# Interface chemistry of an antibody Fv modelled against a Dyadobacter DUF2442 protein

The surface covered by the binder comprised the target's N-terminal segment, several helices and the strands and loops beside them, mixing hydrophobic side chains with many acidic ones. The target was a DUF2442 domain-containing protein from Dyadobacter, possibly a single domain of it, and the binder was an antibody Fv. All structures and outcomes came from computational prediction, and binding was never measured.

Target sequence: MIDIADDLDRMILDSGLQIRHFGFARDLDLALFILTNKRVITRSLSSFPDLKKAEDYDLDQYRISEMGIHWPELDVDISLRGLLQEEKVLTK

Starting Fv: VH: QVQLKQSGAELVRPGASVKLSCKASGYYFAFVLFNWLKKRPGQGLEWIARINPYDGYIYYNENFKDKATLTAEKSSSNVYMQLSSLTSEDSAVYFCARQYWPYAYRGSGPLDVWGTGTTVTVSS VL: DIVMTQSQKFMSTSGGDRVSITCKTSQNVGDSVAWFQQKPGQSPKLLIYSASKRVTGVSDRFTGSGSGTEFIFTISYAQSEDLADYFCHQYYRNRQTFGAGTKLELK

Modelled complex:
Amino acid sequence: MIDIADDLDRMILDSGLQIRHFGFARDLDLALFILTNKRVITRSLSSFPDLKKAEDYDLDQYRISEMGIHWPELDVDISLRGLLQEEKVLTK
Amino acid sequence: QVQLKQSGAELVRPGASVKLSCKASGYYFAFVLFNWLKKRPGQGLEWIARINPYDGYIYYNENFKDKATLTAEKSSSNVYMQLSSLTSEDSAVYFCARQYWPYAYRGSGPLDVWGTGTTVTVSS
Amino acid sequence: DIVMTQSQKFMSTSGGDRVSITCKTSQNVGDSVAWFQQKPGQSPKLLIYSASKRVTGVSDRFTGSGSGTEFIFTISYAQSEDLADYFCHQYYRNRQTFGAGTKLELK
């Protein structure tokens, strides 16, 4: 059994922080996750191979939940917790 | 410690519906996903659907979209699956199982905690 | 769907021997493969995840290896308590799939 206890999960729940919008720029290899606090998480679109290979129309067909962002037609789900945790590692 | 308790065995008539429950005990986190699975004798496990009980987001196996409906009660740590229009093909053991979802891309963990299973028998 | 193929439906042991079960996937699943043990009337028990990581408390007699499309599960010293069904499982895609299982039996 994998234990799940994490201050990051608690902070997300307490603050109500969520993804608000997704954008991309293929020519710059950019994926942009705009948060409810107006911060932007920037990643390489290539970090998400199933998003990179998808058509622009399909990339626009995302759904946002409190805990993440989802592309049901692409079978891709990205957790907000994972983005924030990776952001801390990448920006140090 | 997380434990998954499932509701008891069901004997039901064809055409009826049944609602199965799965309760987590212990602590509960927003990035834990709960899955329902079907096991028939002589067949491998089939994945039915998954729900994040905190925000209600659900994925269905397309083969079960017209059969299964998942709901959750966040306050009681209960996850439910309703099976509708029951036939003999729905007679099976149904498991719930949890899955941690901590990472961004392809970031789901394994099905690490399982319920004890609920046997559904559809009578003729 | 990603098809998970376990070519051996049955494996036999006389006790104390090494048993290996292969799982092949129809698509690359990275290392997102798990191995389960299931005894009659019981729930599946997770033994190995991420292809090779043992769950805490699981005997070191159980090991896993592989990546991509081929995975191997090994019991180094098979014991009577190991008589069970063993499945592979991929959790790479949301539409999760399972091998049909391999039953370990006594010779």

Residues are numbered sequentially along each chain rather than by an antibody scheme. Binder residues are marked heavy or light, and unmarked residues belong to the target. Each round mutated the reference, meaning the best design so far, which stayed in place unless a replacement is noted.

## 1. Heavy D112E

Heavy D112, in CDR-H3, only grazed M1 and I2. Lengthening it to glutamate left predicted binding essentially unchanged. The glutamate made no stable contact, and heavy Y100 and heavy P110 lost their packing on I4 and I2, suggesting that these N-terminal contacts contributed little.

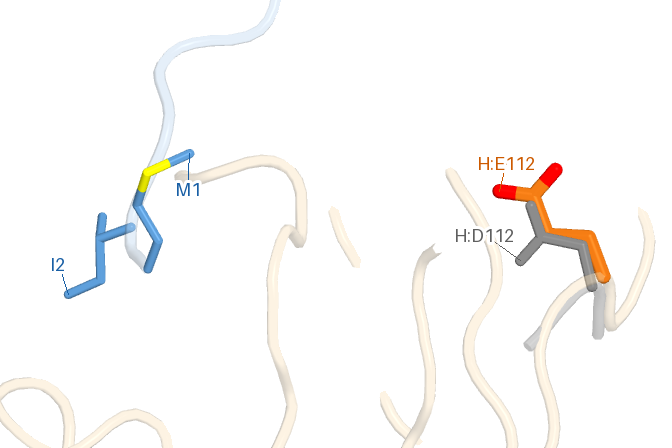
Heavy D112E beside M1 and I2, with the old side chain gray, the new one orange and target residues blue. These views use one predicted model apiece and draw its polar contacts as dashes; the text follows the consensus of the predictions, so the two can differ.

## 2. Light N94Y

Light N94, in CDR-L3, packed against D75 and hydrogen-bonded to D75 and D77. The tyrosine variant was predicted to bind more weakly. It kept the packing and a backbone bond to D75 but lost both side-chain bonds. A compact amide probably suited these two carboxylates better than a bulky ring.

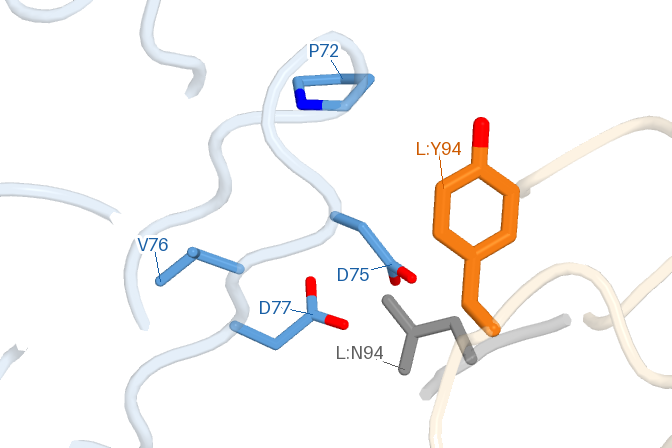
Light N94Y with P72, D75, V76 and D77.

## 3. Heavy L33A, Y54L and Y100S

Heavy L33 (CDR-H1) had no lasting contact, heavy Y54 (CDR-H2) lay against L13, E66 and M67, and heavy Y100 (CDR-H3) rested on I4. Shrinking all three made little difference to predicted binding. Of the new residues only the leucine touched the target, at E66. Fresh backbone bonds from CDR-H3 to D77 and S79 may have offset the lost packing.

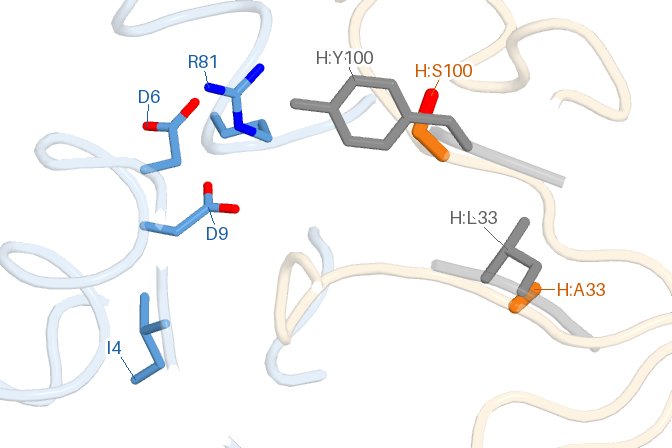
Heavy Y100S and L33A with I4, D6, D9 and R81.

## 4. Heavy R50P and Y100E

Heavy R50, in CDR-H2, lightly touched D77, while heavy Y100 packed on I4. Together, the mutations were predicted to diminish binding. Neither new residue held a contact, and heavy D55 lost hydrogen bonds to S65 and M67. Removing a positive charge and adding a negative one probably suited this acidic surface poorly, although proline could also have distorted the binder.

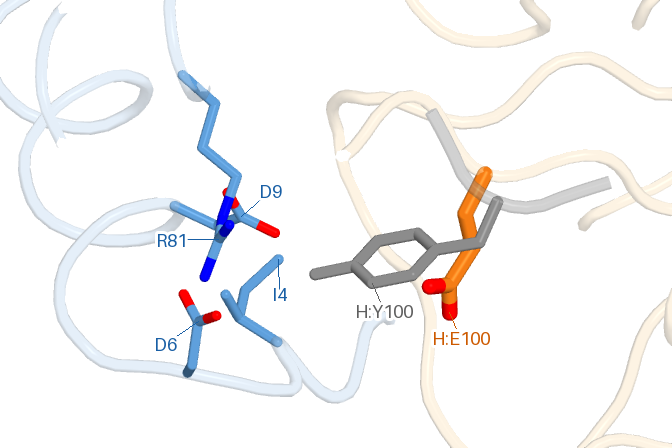
Heavy Y100E with I4, D6, D9 and R81.

## 5. Heavy Y100L, P102Y and D112V

Within CDR-H3, heavy Y100 contacted I4, heavy P102 skimmed S79, R81, G82 and Q85, and heavy D112 brushed M1 and I2. The triple mutant was predicted to bind more weakly. Yet the leucine packed on I2 and D3, the valine on I2, and the tyrosine on D9 and R81, with hydrogen bonds to D9 and the I4 backbone. These gains did not explain the result; losing proline's constraint on the loop was one possibility.

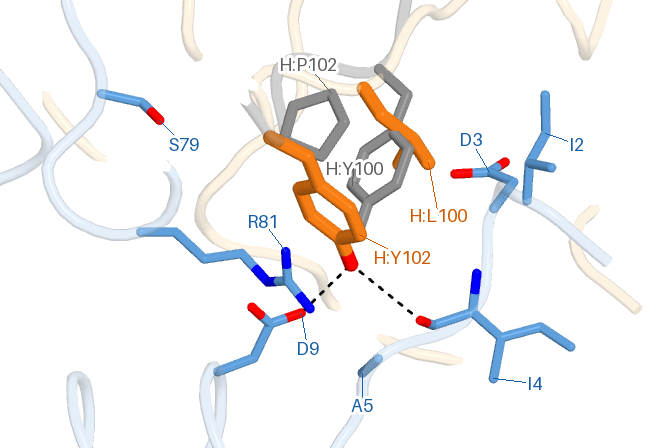
Heavy P102Y and Y100L with I2, D3, I4, A5, D9, S79 and R81.

## 6. Heavy R50L and N52K

In CDR-H2, heavy R50 and heavy N52 made only marginal contact, with D77 and M67 respectively. Their replacement was predicted to diminish binding. The lysine formed a salt bridge with D77, but the leucine made no stable contact and heavy D55 again lost its bond to S65. Relocating the positive charge apparently did not compensate, though neither mutation was tested alone.

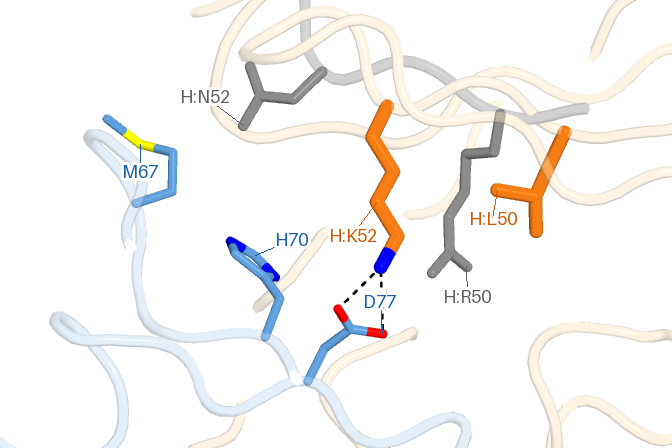
Heavy N52K and R50L with M67, H70 and D77.

## 7. Heavy A30Y

Heavy A30, in CDR-H1, nestled against L13 and M67. With tyrosine there, the Fv was predicted to bind more weakly. The ring retained only L13, and heavy D55 lost contacts with E66 and M67. The space probably favored a small side chain that let the neighboring loop approach closely.

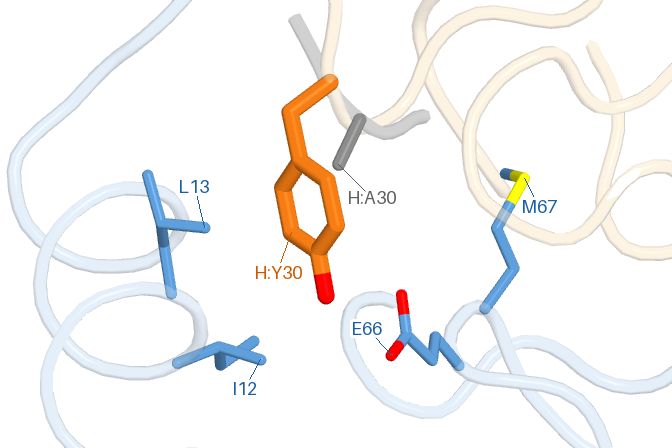
Heavy A30Y with I12, L13, E66 and M67.

## 8. Heavy F29S and light R93Q

Heavy F29 (CDR-H1) packed on I4 and A5. Light R93 (CDR-L3) formed a salt bridge with D50 but lay near the like-charged K53. The pair of mutations was predicted to boost binding and was carried into a new reference.

The serine only brushed D3 and D9, and the glutamine D75, while heavy Y59 gained packing on P72 and light R95 a backbone bond to D75. Less bulk near the N-terminus or relief of charge repulsion may have improved the seating, but the two could not be separated.

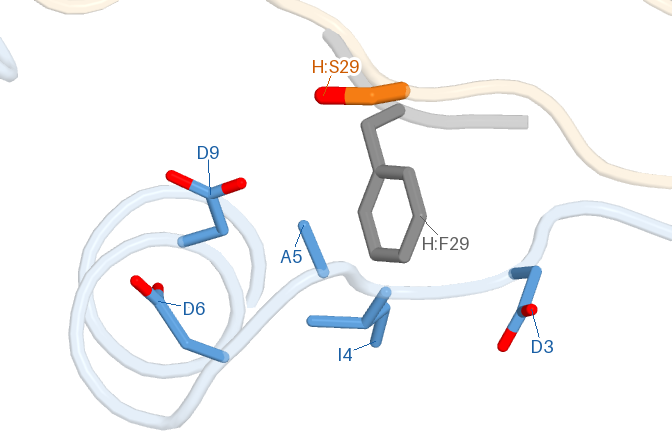
Heavy F29S with D3, I4, A5, D6 and D9.

## 9. Heavy Y27H and Y57L

Heavy Y27 (CDR-H1) now barely reached D3, and heavy Y57 (CDR-H2) covered S65 and H70. The double mutant was predicted to bind far more weakly. The histidine grazed I4, the leucine kept only H70, and heavy D55 lost its hold on M67. Loss of the broad ring over the target's strands was a plausible, though unisolated, cause.

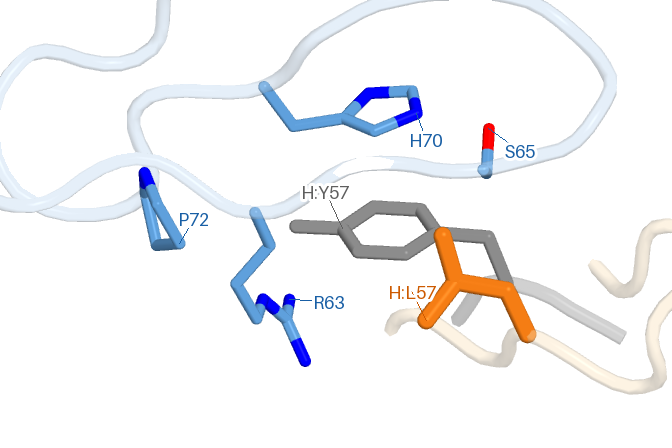
Heavy Y57L with R63, S65, H70 and P72.

## 10. Heavy Y54D

Heavy Y54 rested on the hydrophobic L13 and M67. Aspartate was predicted to diminish binding sharply. It bonded to the E66 backbone but sat close to that residue's negative charge, and the pose shifted, breaking a salt bridge that heavy R50 had by then formed with D77. Since leucine had been tolerated in round 3, repulsion seemed a likelier cause than loss of the ring.

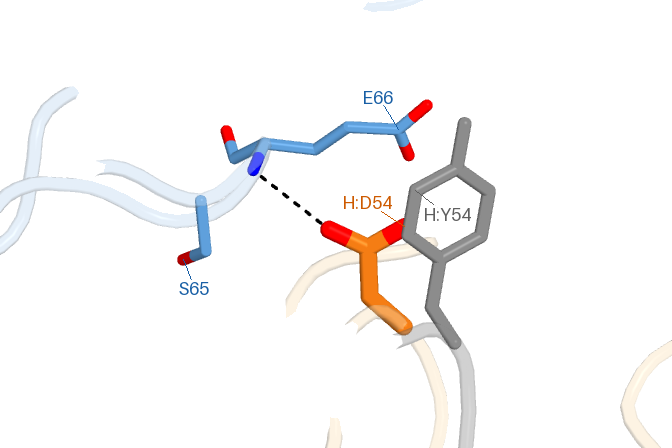
Heavy Y54D with S65 and E66, the old binder superimposed on the new pose.

## 11. Heavy Y59F

Heavy Y59, in CDR-H2, packed against P72 and D75 and hydrogen-bonded to D75. The phenylalanine variant was predicted to bind more tightly and became the reference. Both packing contacts survived without the hydroxyl. The ring was apparently the useful part, and the hydrogen bond may not have repaid the cost of removing water from its partners.

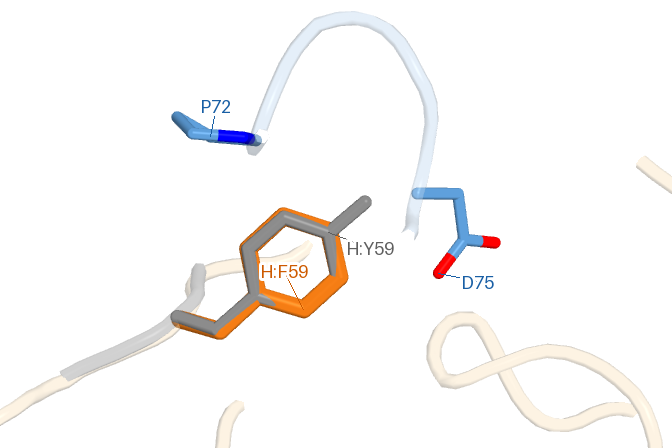
Heavy Y59F with P72 and D75.

## 12. Heavy Y28T

Heavy Y28, in CDR-H1, lay on I2 and shared a backbone hydrogen bond with D3. Predicted binding held about level with threonine. The new residue kept neither contact, again suggesting that the extreme N-terminus offered little.

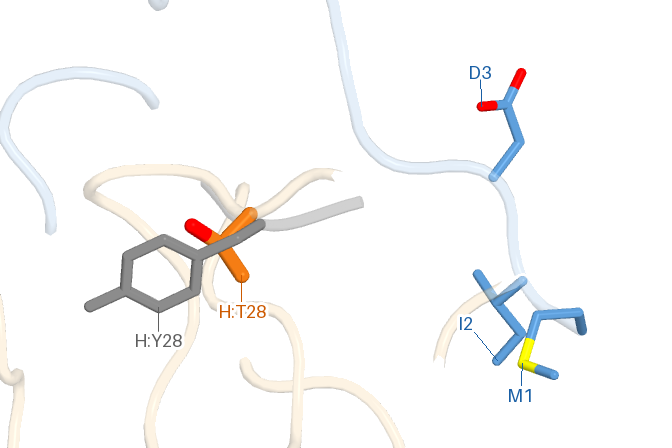
Heavy Y28T with M1, I2 and D3.

## 13. Heavy Y100P

By now heavy Y100 only skirted A5, D9 and R81. Proline was predicted to diminish binding. It made no stable contact, and backbone bonds were lost, including that between heavy P102 and G82. As serine had been tolerated in round 3, proline probably acted by constraining CDR-H3 unfavorably.

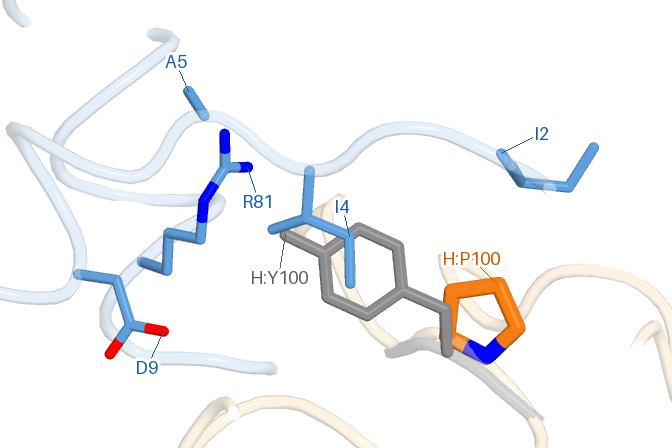
Heavy Y100P with I2, I4, A5, D9 and R81.

## 14. Heavy D55Q and light Q93R

Heavy D55, in CDR-H2, hydrogen-bonded to S65 and to the backbone of E66 and M67, while light Q93 packed on D75. This combination was predicted to bind much more weakly. The arginine still packed on D75, but the new glutamine lost every stable contact. That pointed, without proof, to the short carboxylate as an anchor for this target loop.

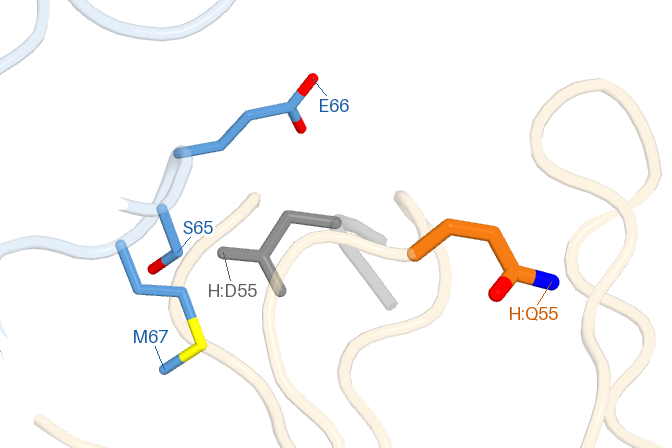
Heavy D55Q with S65, E66 and M67.

## 15. Heavy Y28T, heavy L33F and light Q93R

Heavy Y28 contacted I2 and D3, heavy L33 had no steady partner, and light Q93 leaned on D75. The three mutations were predicted to boost binding, and all entered the reference.

The threonine brushed D3, I4 and A5, the phenylalanine just reached D77, and the restored arginine formed a salt bridge with D75. Since heavy Y28T alone had been neutral, the gain probably involved the other two mutations. The arginine's presence here also strengthened the case against heavy D55Q in round 14.

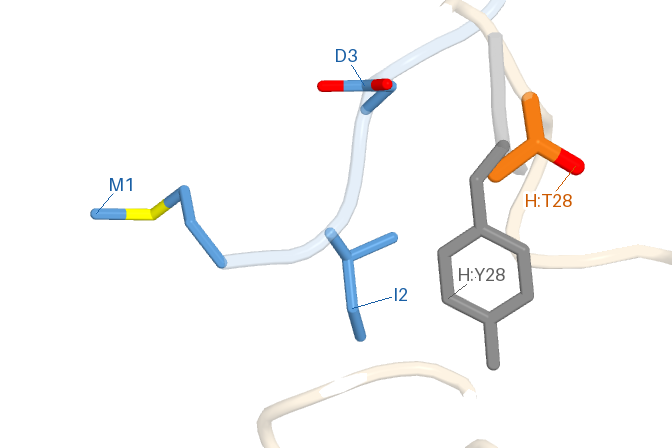
Heavy Y28T with M1, I2 and D3.

## 16. Heavy Y27R and Y57V

Heavy Y27 now packed on A5, and heavy Y57 on H70. Replacing both was predicted to diminish binding. The arginine kept A5 but approached the positive R10, and the valine scarcely reached S65 and H70. Heavy F59 lost P72, and heavy R50 its salt bridge with D77. Repulsion and reduced packing could each have contributed.

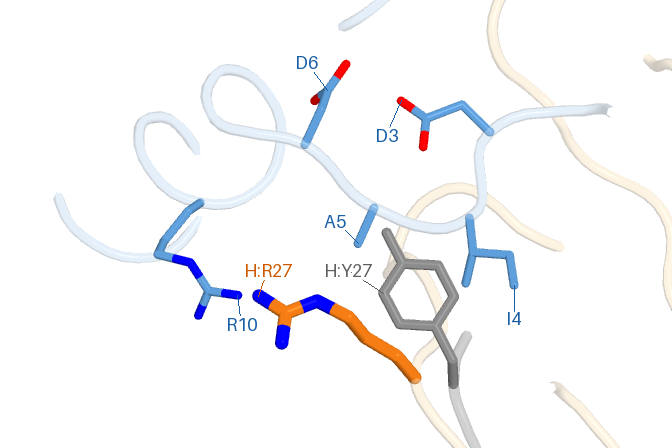
Heavy Y27R with D3, I4, A5, D6 and R10.

## 17. Heavy Y57A and light R93S

Heavy Y57 lay against H70, and light R93 was paired with D75. The variant with both shortened was predicted to bind far more weakly. The serine offered D75 a hydrogen bond instead of a salt bridge, the alanine hardly touched the strands, and heavy F59 moved from P72 to H70. The tyrosine may therefore have helped position its aromatic neighbor.

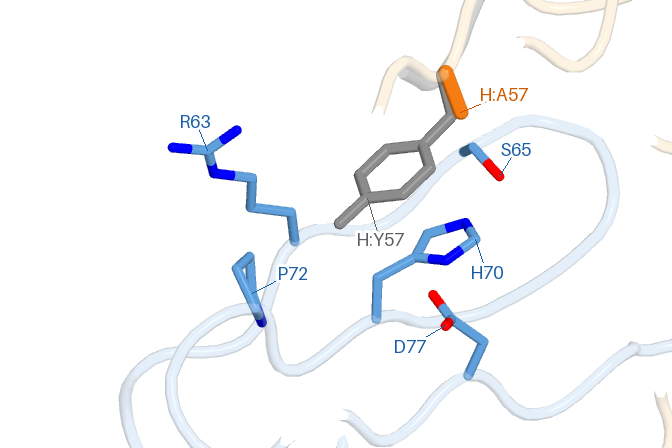
Heavy Y57A with R63, S65, H70, P72 and D77.

## 18. Heavy F31N, heavy G107R and light R93K

Heavy F31 (CDR-H1) sat among D9, I12, M67, S79 and R81, heavy G107 (CDR-H3) grazed D77, and light R93 formed its salt bridge with D75. These mutations were predicted to diminish binding severely. The new arginine paired with D50 and D75, but the asparagine retained only R81 and the lysine barely met D75. Added salt bridges apparently could not offset the losses, most conspicuously the phenylalanine's packing.

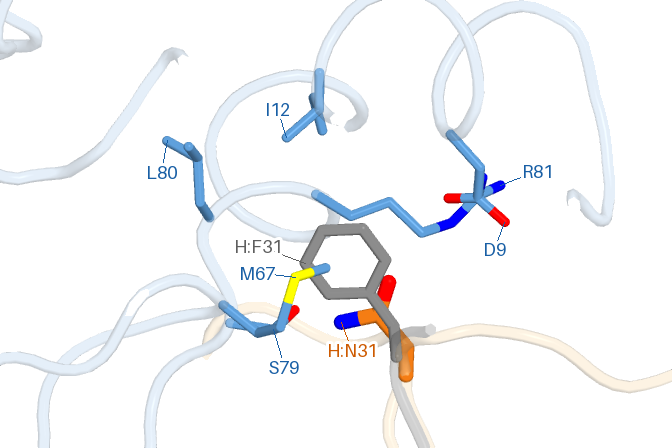
Heavy F31N with D9, I12, M67, S79, L80 and R81.

## The best design and the target's preferences

The best design came from round 15. It carried heavy Y28T, F29S, L33F and Y59F, with the light chain back at its starting sequence. It had a confidently modelled interface and was predicted to bind far more tightly than the starting Fv.

Final Fv: VH: QVQLKQSGAELVRPGASVKLSCKASGYTSAFVFFNWLKKRPGQGLEWIARINPYDGYIFYNENFKDKATLTAEKSSSNVYMQLSSLTSEDSAVYFCARQYWPYAYRGSGPLDVWGTGTTVTVSS VL: DIVMTQSQKFMSTSGGDRVSITCKTSQNVGDSVAWFQQKPGQSPKLLIYSASKRVTGVSDRFTGSGSGTEFIFTISYAQSEDLADYFCHQYYRNRQTFGAGTKLELK

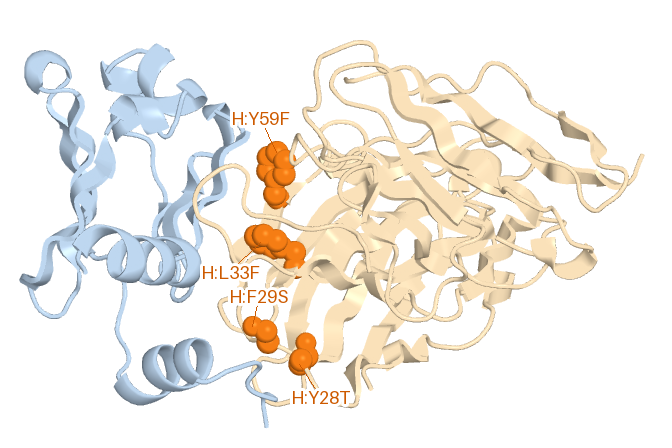
The final complex, with the target pale blue, the binder pale orange and side chains that differ from the start as orange spheres.

The predictions favored an aromatic core: heavy F31 against I12 and M67, heavy Y57 on H70, heavy F59 without a hydroxyl on P72, and heavy W101, never mutated, across M67, H70 and D77 to S79. Beside these, they favored a small residue at heavy 30 and a CDR-H3 backbone able to bond with S79 and G82.

The preferred polar contacts were heavy D55 at S65 and M67, the light N94 amide between D75 and D77, and arginines at heavy 50, heavy 106 and light 93 facing D77, D50 and D75. Support for heavy 31, 50, 55 and 57 and light 93 came only from combined mutations, and heavy 106 was untested.

The predictions argued against negative charge at heavy 54, proline at heavy 100, tyrosine at heavy 30 or light 94, and smaller side chains at heavy 31 or 57. Packing on the target's first few residues appeared dispensable, and additional contacts did not reliably improve predicted binding.